The binder covers a mostly helical surface on a toxin from Gammaproteobacteria, where leucines, a tryptophan and a tyrosine lie beside several acidic side chains. It is a 122-residue nanobody. All structures here are predicted, and the binding outcomes are computed from them, not measured.

Target sequence: MTLQIHKQALAEQDLLDIWLYSYQQWGEAQADHYLDELNTAMQGLIDYPLAYRERLEFSPPVRICHHARHLIVYVVAERYLHIVRVLHESMDIEVLLSD

Starting nanobody: QVQLVESGGGSVQAGGSLRLSCAASGSLSELLLAGWYRQAPGKQRELVAAISIGGGAAYADFVKGRFTISRDNAKNTVYLQMNSLKPEDTAVYYCKAGKDPLGFSSGKNNYWGQGTQVTVSS

Folding the sequences together gives this model.
Amino acid sequence: MTLQIHKQALAEQDLLDIWLYSYQQWGEAQADHYLDELNTAMQGLIDYPLAYRERLEFSPPVRICHHARHLIVYVVAERYLHIVRVLHESMDIEVLLSD
Amino acid sequence: QVQLVESGGGSVQAGGSLRLSCAASGSLSELLLAGWYRQAPGKQRELVAAISIGGGAAYADFVKGRFTISRDNAKNTVYLQMNSLKPEDTAVYYCKAGKDPLGFSSGKNNYWGQGTQVTVSS
């Protein structure tokens, strides 16, 4: 059955911050392009939702897809693929996802 | 269904200031990203400043330091404070807002105002 994507509030905020940063650094066209790439990567997870291992060091466990400069942090539950966060690859995810 | 109405445009001497307002008819808190664009005669429309619902803002290089974007969700209004205006700032200024950053420039689920003229005389 086809999963539906649900972006959690913090993931939506992460995407807004990514767009603003990208616009500030490289302009509108690059910001739009990069957000389209991230969206494509998130949509692609529907085809292989379990391809990335569960990271049991987190509670609850999450799966992480690395795309370009960002980590797409997600969980699969019922009929949804929940995007939990979208974090820059340089961030300390163990600190950010604690608790 | 959101309508955006700009105001605050007008004529000003170089070095002067104007404050543009963009009033939303619906709830601005549903609009995750808002911005101001401008279009001078014979030129393409260009993004001047953007602000997220959380208050983060970004500016085009050509206006950094002179303009400040802000939003007041209680008043359903987005503002552009323009200081130290130059003749090159002469343009029609448009408010734009959208529910989703993933298509902000491409137009889906985005709303545009009708525009307000800003004219800066030397």

Numbering is sequential along each chain and follows no antibody scheme. Mutations are always in the binder, and target residues are identified as such. Each design is built on, and compared with, the baseline, meaning the best design so far.

The first design combines p.Ile53Ser in CDR2 with p.Phe104Trp in CDR3. Ile53 grazes target Gln13 and Leu16, while Phe104 rests against target Trp19. Per the model, binding moves sharply upward, and both mutations enter the baseline. Trp104 keeps the Trp19 contact and also reaches target Glu28, with a hydrogen bond; Ser53 only skims target Leu16. The indole NH, a donor that phenylalanine lacks, plausibly helps, though neither mutation is tested alone.

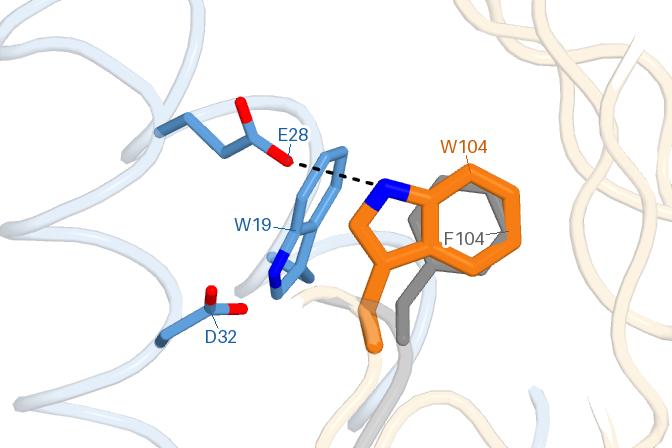
The p.Phe104Trp site, with the old side chain in gray, the new one in orange, and target Trp19, Glu28 and Asp32 in blue. The close-ups each come from a single predicted structure, whose polar contacts are dashed; the description keeps to bonds found in a majority of the models.

Next come p.Ala58Tyr in CDR2 and p.Pro101Met in CDR3. Ala58 sits against target Leu20, Tyr23 and Gln24, and Pro101 against target Leu16. With these mutations, affinity is expected to decrease, so the baseline stands. The binder shifts: Tyr58 meets target Gln13, Leu16 and Leu20, while Met101 spreads over target Leu15, Leu16, Trp19 and Leu35. The added bulk may force this move, which brings binder Asp100 near the like-charged target Glu12.

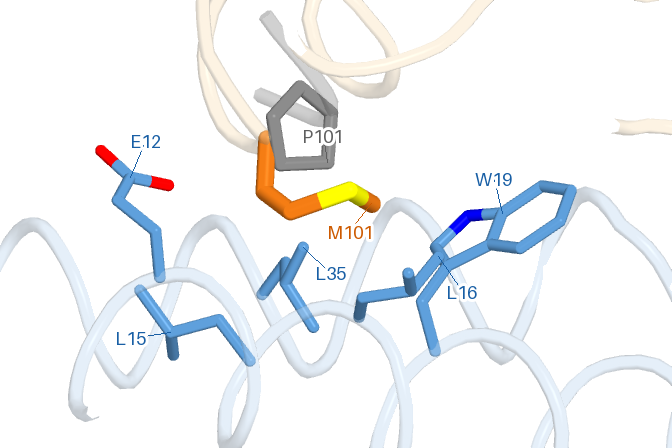
The p.Pro101Met site with target Glu12, Leu15, Leu16, Trp19 and Leu35.

Within CDR3, p.Leu102Trp is paired with p.Ser105Asn. Leu102 touches target Leu35 and Asn39, and Ser105 hydrogen-bonds to target Glu28 and Asp32. The pair leaves the nanobody a far weaker binder in the prediction and is dropped. The model finds no reliable placement, so there are no contacts to explain the loss.

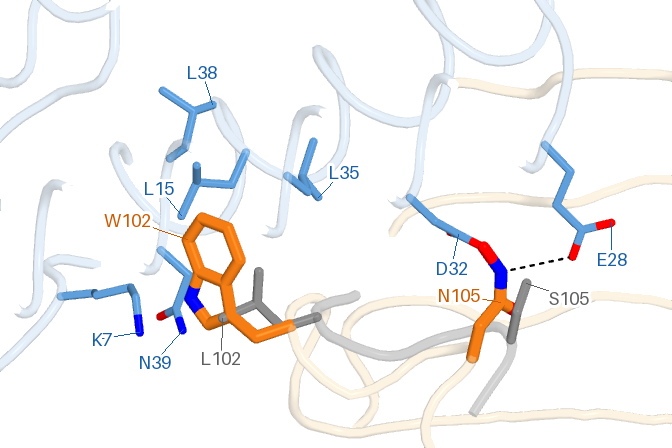
Mutations p.Leu102Trp and p.Ser105Asn, with target residues including Glu28, Asp32, Leu35 and Asn39.

Another design joins p.Leu102Trp to p.Tyr59Arg and p.Ser105Leu. It replaces the same CDR3 residues along with CDR2's Tyr59, which has a backbone hydrogen bond to target Gln24. Its modelled grip is much looser than the baseline's. Arg59 retains that bond, Trp102 adds target Lys7 and Leu15, and Leu105 lies against target Asp32 and Leu35 without serine's hydrogen bonds. Both Trp102 designs fare badly, suggesting that the ring is too large, but both also alter position 105.

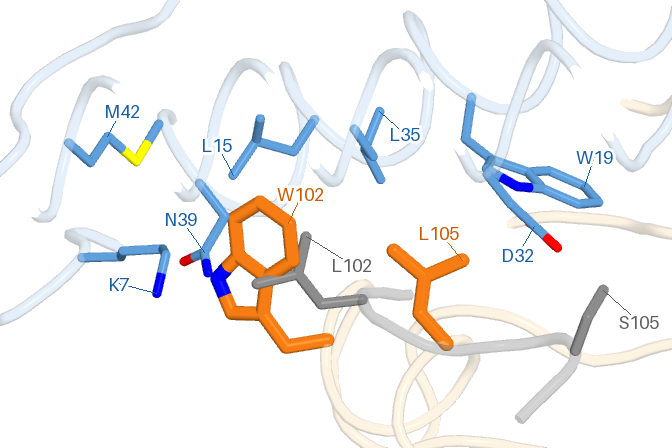
Mutations p.Leu102Trp and p.Ser105Leu, with target residues including Lys7, Leu15, Asp32, Leu35 and Asn39.

The next combination is p.Gly56Asn, p.Pro101Val and p.Ser105Ala. Gly56 in CDR2 brushes target Leu20, Pro101 touches target Leu16, and Ser105 bonds to target Glu28 and Asp32. Swapped into the baseline, the mutations do not appreciably alter predicted binding and are not kept. Asn56 stays peripheral, Val101 covers target Leu15, Leu16 and Trp19, and Ala105 touches target Asp32. Either serine's hydrogen bonds are worth little, or the added nonpolar contact offsets their loss.

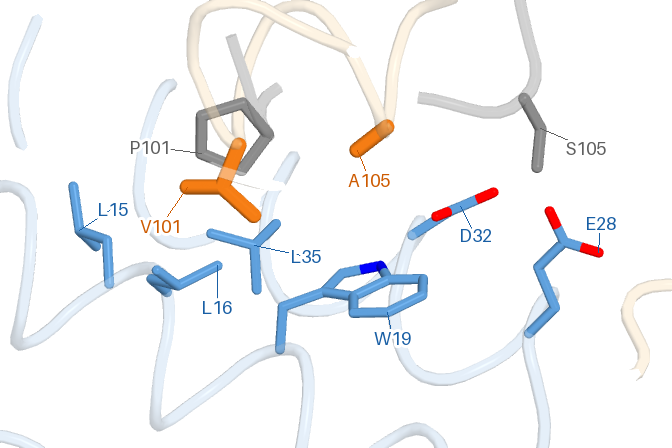
Mutations p.Pro101Val and p.Ser105Ala beside target Leu15, Leu16, Trp19, Glu28, Asp32 and Leu35.

In CDR2, p.Gly56Ile and p.Ala58Val enlarge two residues near target Leu20, of which Ala58 also meets target Tyr23 and Gln24. Computed binding moves steeply downward, and the baseline holds. Ile56 now presses on target Leu20 and Val58 keeps alanine's partners, but backbone hydrogen bonds disappear between binder Leu47 and target Tyr23, and between binder Tyr59 and target Gln24. The larger side chains probably prop the two proteins apart.

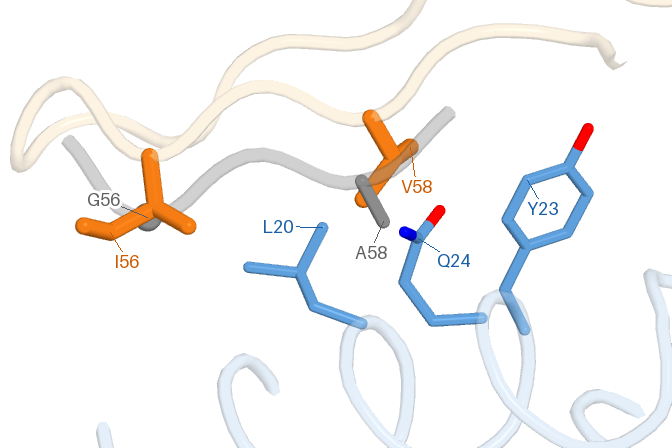
Mutations p.Ala58Val and p.Gly56Ile beside target Leu20, Tyr23 and Gln24.

The pair p.Ser52Asp and p.Tyr59Leu changes a CDR2 serine lying against target Leu16 and the tyrosine bonded to target Gln24. Affinity is predicted to fall greatly, and neither is retained. Asp52 contacts target Leu16 and Leu20 but sits close to target Asp17, while Leu59 loses the backbone bond and merely grazes target Tyr23. Charge repulsion and the missing bond could both contribute.

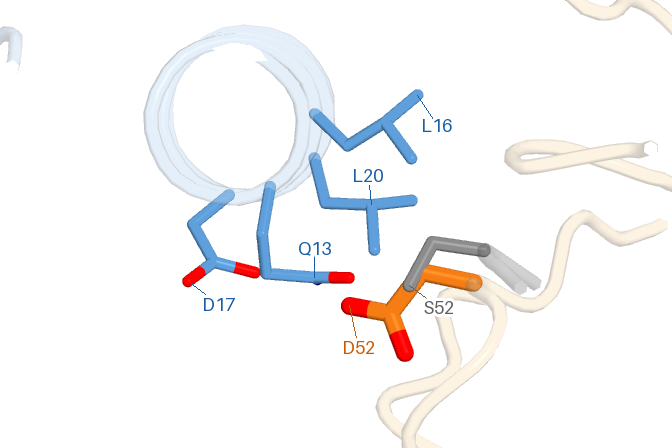
The p.Ser52Asp site with target Gln13, Leu16, Asp17 and Leu20.

In the following design, p.Leu32Thr in CDR1 accompanies p.Ser105Ala. Leu32 leans on target Leu16, and Ser105 bonds to target Glu28 and Asp32. The model rates the result an about equally good binder, leaving the baseline unchanged. Thr32 still meets target Leu16, and Ala105 touches target Asp32 and Leu35. The serine hydroxyl again looks dispensable, and position 32 seems not to require leucine.

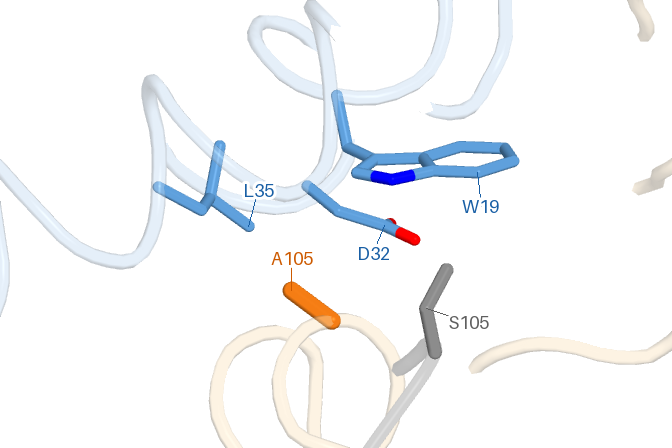
The p.Ser105Ala site with target Trp19, Asp32 and Leu35, the old binder superimposed on the new pose.

Mutations p.Ala58Met, p.Tyr59Arg and p.Gly103Ser arrive together. Ala58 and Tyr59 cover the patch around target Gln24, whereas Gly103 in CDR3 has no consistent partner. This variant's predicted grip is far looser, and it is set aside. Its position on the target is too uncertain to read contacts from. Crowding at position 58 would fit the earlier designs but remains a guess.

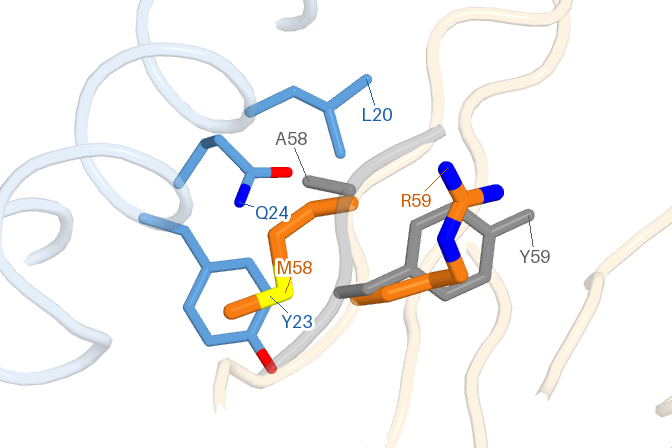
Mutations p.Ala58Met and p.Tyr59Arg, overlaid on the baseline pose beside target Leu20, Tyr23 and Gln24.

With p.Ser53Asp and p.Ser105Leu, two serines are replaced, one skimming target Leu16 and the other bonding to target Glu28 and Asp32. Placed in the baseline, they severely impair modelled binding and are discarded. No dependable complex emerges to show why. An extra carboxylate may be unwelcome near this acidic surface, although Leu105 has also appeared in an earlier large loss.

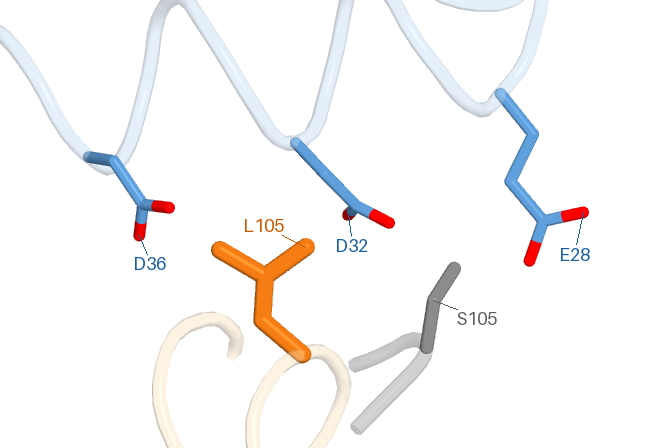
The p.Ser105Leu site, overlaid on the baseline pose beside target Glu28, Asp32 and Asp36.

Next are p.Ser52Ala, p.Pro101Asn and p.Ser105Trp. Ser52 and Pro101 both touch target Leu16, while Ser105 faces target Glu28 and Asp32. Per the model, binding drops far below the baseline, which stays. In a shifted pose, Ala52 makes only glancing contacts, Asn101 meets target Leu15 and Leu16, and Trp105 meets target Trp19, Asp32 and Leu35. Binder framework residues Tyr37 and Leu47 no longer lie against target Glu28, perhaps because accommodating the tryptophan displaces them.

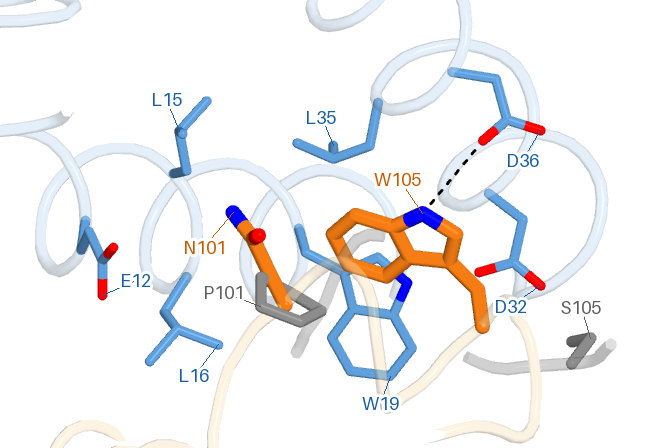
Mutations p.Pro101Asn and p.Ser105Trp, with target residues including Leu15, Leu16, Trp19, Asp32 and Leu35.

The neighbouring mutations p.Trp104Tyr and p.Ser105Tyr replace residues that together engage target Trp19, Glu28 and Asp32. Affinity is expected to decrease sharply, so neither carries forward. The model cannot settle on a pose, leaving the cause open. Losing the indole and adding a ring at position 105 are both candidates.

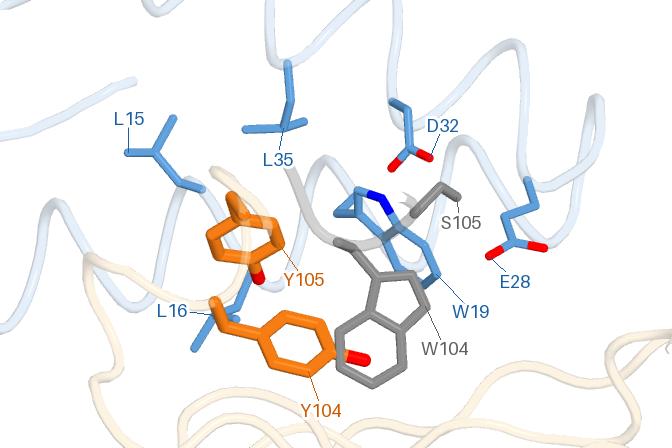
Mutations p.Trp104Tyr and p.Ser105Tyr, overlaid on the baseline pose with target residues including Trp19, Glu28 and Asp32.

The design with p.Leu32Lys and p.Ser52Thr alters two residues resting on target Leu16. It makes the nanobody a stronger binder in the prediction and becomes the baseline. Both keep that contact, Thr52 adds target Leu20, and binder Ala50 gains target Tyr23. Threonine's extra methyl may improve the nonpolar fit. Lysine may suit the generally acidic surface, though no salt bridge appears and the two effects cannot be separated.

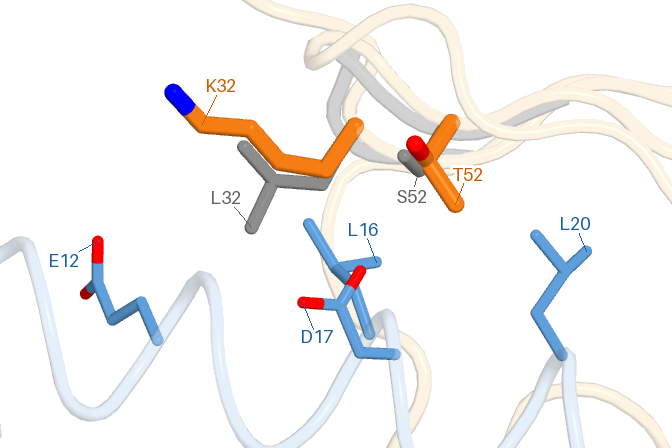
Mutations p.Ser52Thr and p.Leu32Lys beside target Glu12, Leu16, Asp17 and Leu20.

Onto this baseline go p.Tyr59Phe, p.Pro101Val and p.Ser105Ile. Here Tyr59 bonds to target Gln24, Pro101 touches target Leu15, Leu16 and Trp19, and Ser105 bonds to target Asp32. The modelled grip is tighter than before, and all three are adopted. Phe59 and Val101 preserve their predecessors' contacts, while Ile105 lies across target Asp32, Leu35 and Asp36, and binder Leu102 gives up target Leu35. Isoleucine's broader packing may help. If so, shape probably matters, since the Leu105 designs fare badly, albeit alongside different mutations.

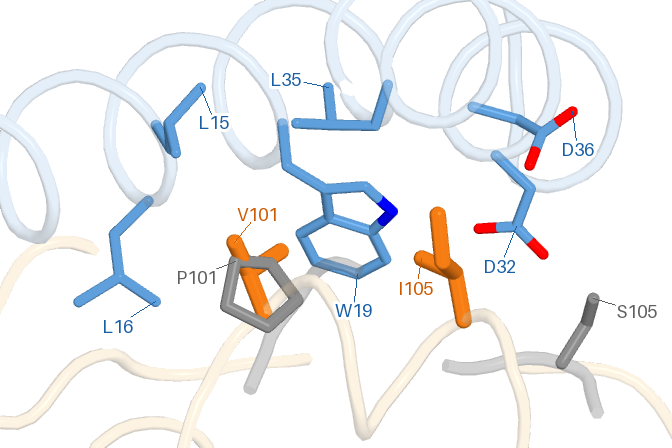
Mutations p.Pro101Val and p.Ser105Ile beside target Leu15, Leu16, Trp19, Asp32, Leu35 and Asp36.

The next design carries p.Lys32Ser, p.Phe59Pro and p.Ile105Ala. Lys32 touches target Leu16, Phe59 bonds to target Gln24, and Ile105 spans target Asp32, Leu35 and Asp36. Swapped into the baseline, these mutations impair predicted binding and are not kept. Ser32 holds its contact, but Ala105 reaches only target Asp32. The bond at position 59 disappears, as do backbone bonds from binder Leu47 and Val48 to target Tyr23. Proline, which is rigid and lacks a backbone NH, may disturb this whole edge.

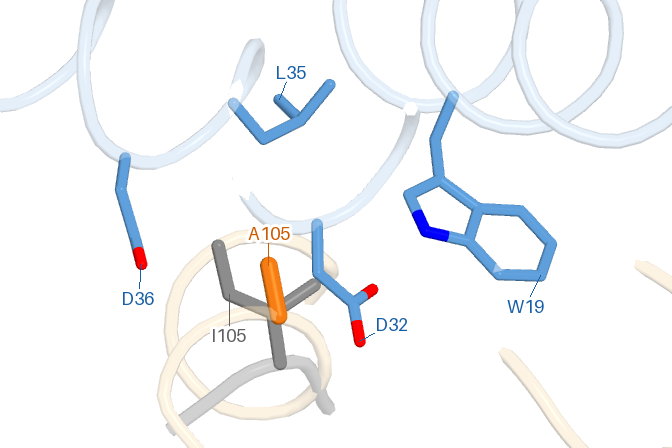
The p.Ile105Ala site with target Trp19, Asp32, Leu35 and Asp36.

Mutations p.Lys32Leu and p.Leu33Asp in CDR1 are combined with p.Gly56Pro. Lys32 meets target Leu16, Leu33 meets target Leu16 and Trp19, and Gly56 skims target Leu20. Computed binding moves far downward, and the baseline remains. The binder repositions, with Leu32 losing steady contact, Pro56 against target Gln13, and binder Tyr37 parted from target Glu28. Binder Asp33 and Asp100 both approach target Glu12. Trading a hydrophobic contact for a repulsive charge is a likely contributor.

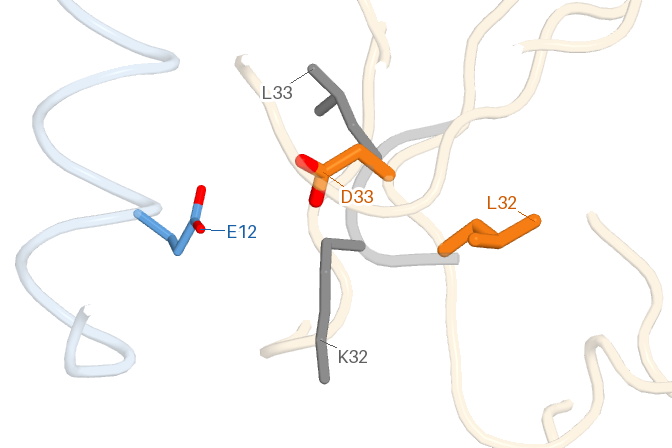
Mutations p.Leu33Asp and p.Lys32Leu with target Glu12, the old binder superimposed on the new pose.

In CDR3, p.Val101Tyr and p.Ile105Asp replace the valine on target Leu15, Leu16 and Trp19 and the isoleucine on target Asp32, Leu35 and Asp36. Affinity is predicted to decrease greatly, and the pair is dropped. The pose changes, leaving Tyr101 against target Lys7 and Asp105 scarcely in reach of target Asp32. The ring may not fit valine's site, and aspartate is probably a poor match for the target's acids.

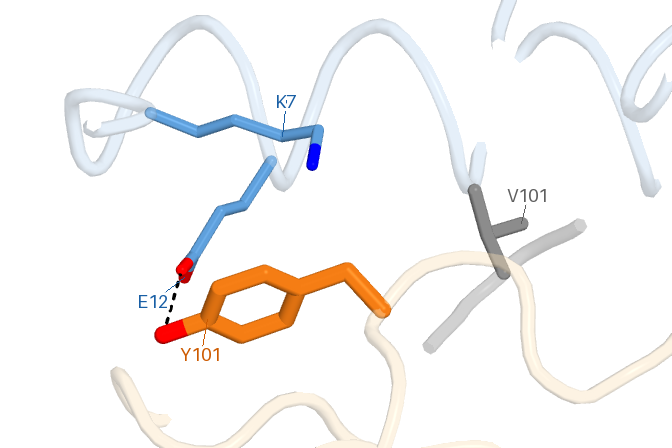
The p.Val101Tyr site with target Lys7 and Glu12, the old binder superimposed on the new pose.

The pair p.Phe59Tyr and p.Ile105Pro revisits the backbone link to target Gln24 and the packing on target Asp32, Leu35 and Asp36. It yields a much weaker binder in the model and is not adopted. Tyr59 keeps the link, while Pro105 touches both aspartates but misses target Leu35. Since earlier baselines accommodate Tyr59, proline's constraint on CDR3 is the likelier cause, though the modest contact changes hardly explain so large a loss.

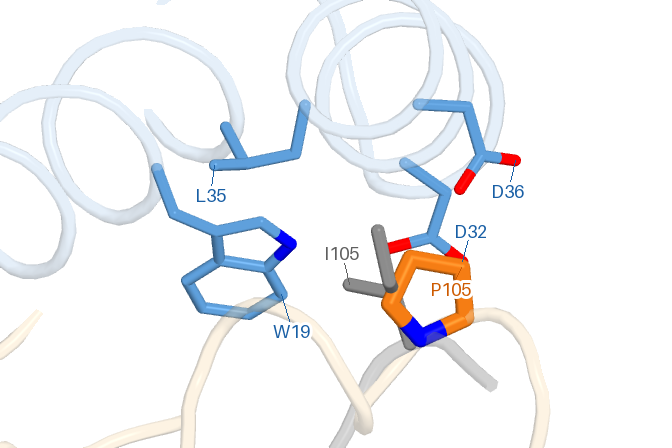
The p.Ile105Pro site with target Trp19, Asp32, Leu35 and Asp36.

Mutations p.Phe59Tyr, p.Trp104Phe and p.Ile105Ser restore starting residues. Phe59 bonds to target Gln24, Trp104 rests on target Trp19, and Ile105 covers target Asp32, Leu35 and Asp36. The predicted grip is looser than before, so the baseline stands. Tyr59 loses the backbone bond here, Phe104 still meets target Trp19, and Ser105 touches only target Asp32. Reduced packing in CDR3 may account for part of the decline.

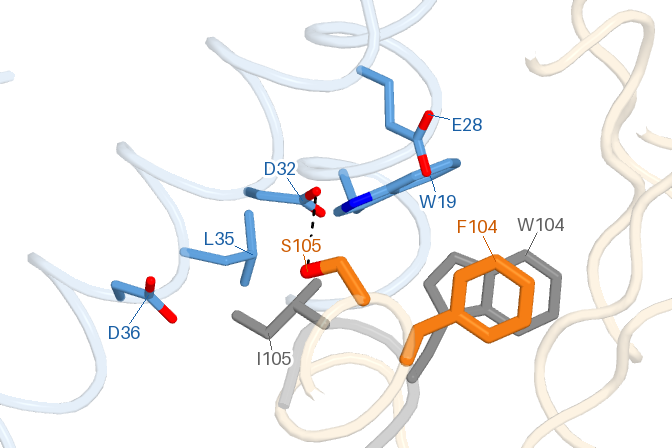
Mutations p.Ile105Ser and p.Trp104Phe beside target Trp19, Glu28, Asp32, Leu35 and Asp36.

The best design overall carries p.Leu32Lys, p.Ser52Thr, p.Ile53Ser, p.Tyr59Phe, p.Pro101Val, p.Phe104Trp and p.Ser105Ile. Its interface is modelled with confidence, and its predicted binding is far better than the starting nanobody's.

Final sequence: QVQLVESGGGSVQAGGSLRLSCAASGSLSELKLAGWYRQAPGKQRELVAAITSGGGAAFADFVKGRFTISRDNAKNTVYLQMNSLKPEDTAVYYCKAGKDVLGWISGKNNYWGQGTQVTVSS

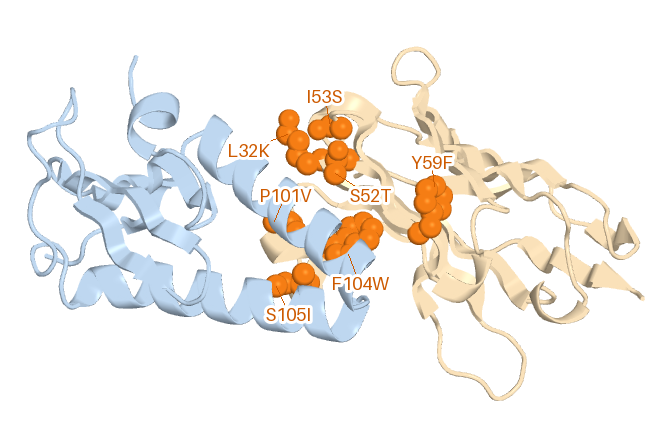
The whole final complex, with the target in pale blue, the binder in pale orange, and side chains that differ from the start as orange spheres.

The predictions favor close-fitting, largely nonpolar cover over target Leu15, Leu16, Trp19 and Leu20. The binder supplies it with leucine at 33, compact threonine and valine at 52 and 101, and tryptophan at 104. Along target Asp32 to Asn39, they favor leucine at 102 and isoleucine at 105, where serine and alanine also appear workable. Position 32 is more permissive, with lysine in the best design. Because mutations always come in groups, each preference is an inference.

The modelled interface also relies on a close approach to target Tyr23, Gln24 and Glu28. Binder Tyr37 hydrogen-bonds to the glutamate, while Leu47, Val48, Phe59 and Ala60 make backbone bonds to the other two. This arrangement is best served by a small alanine at 58 and an aromatic residue at 59. The predictions argue against acidic residues at binder positions 33, 52, 53 and 105, proline at 59 or 105, anything larger than alanine at 58, and aromatic rings at 101, 102 or 105. Leucine at 105 also warrants caution, despite its resemblance to the favored isoleucine.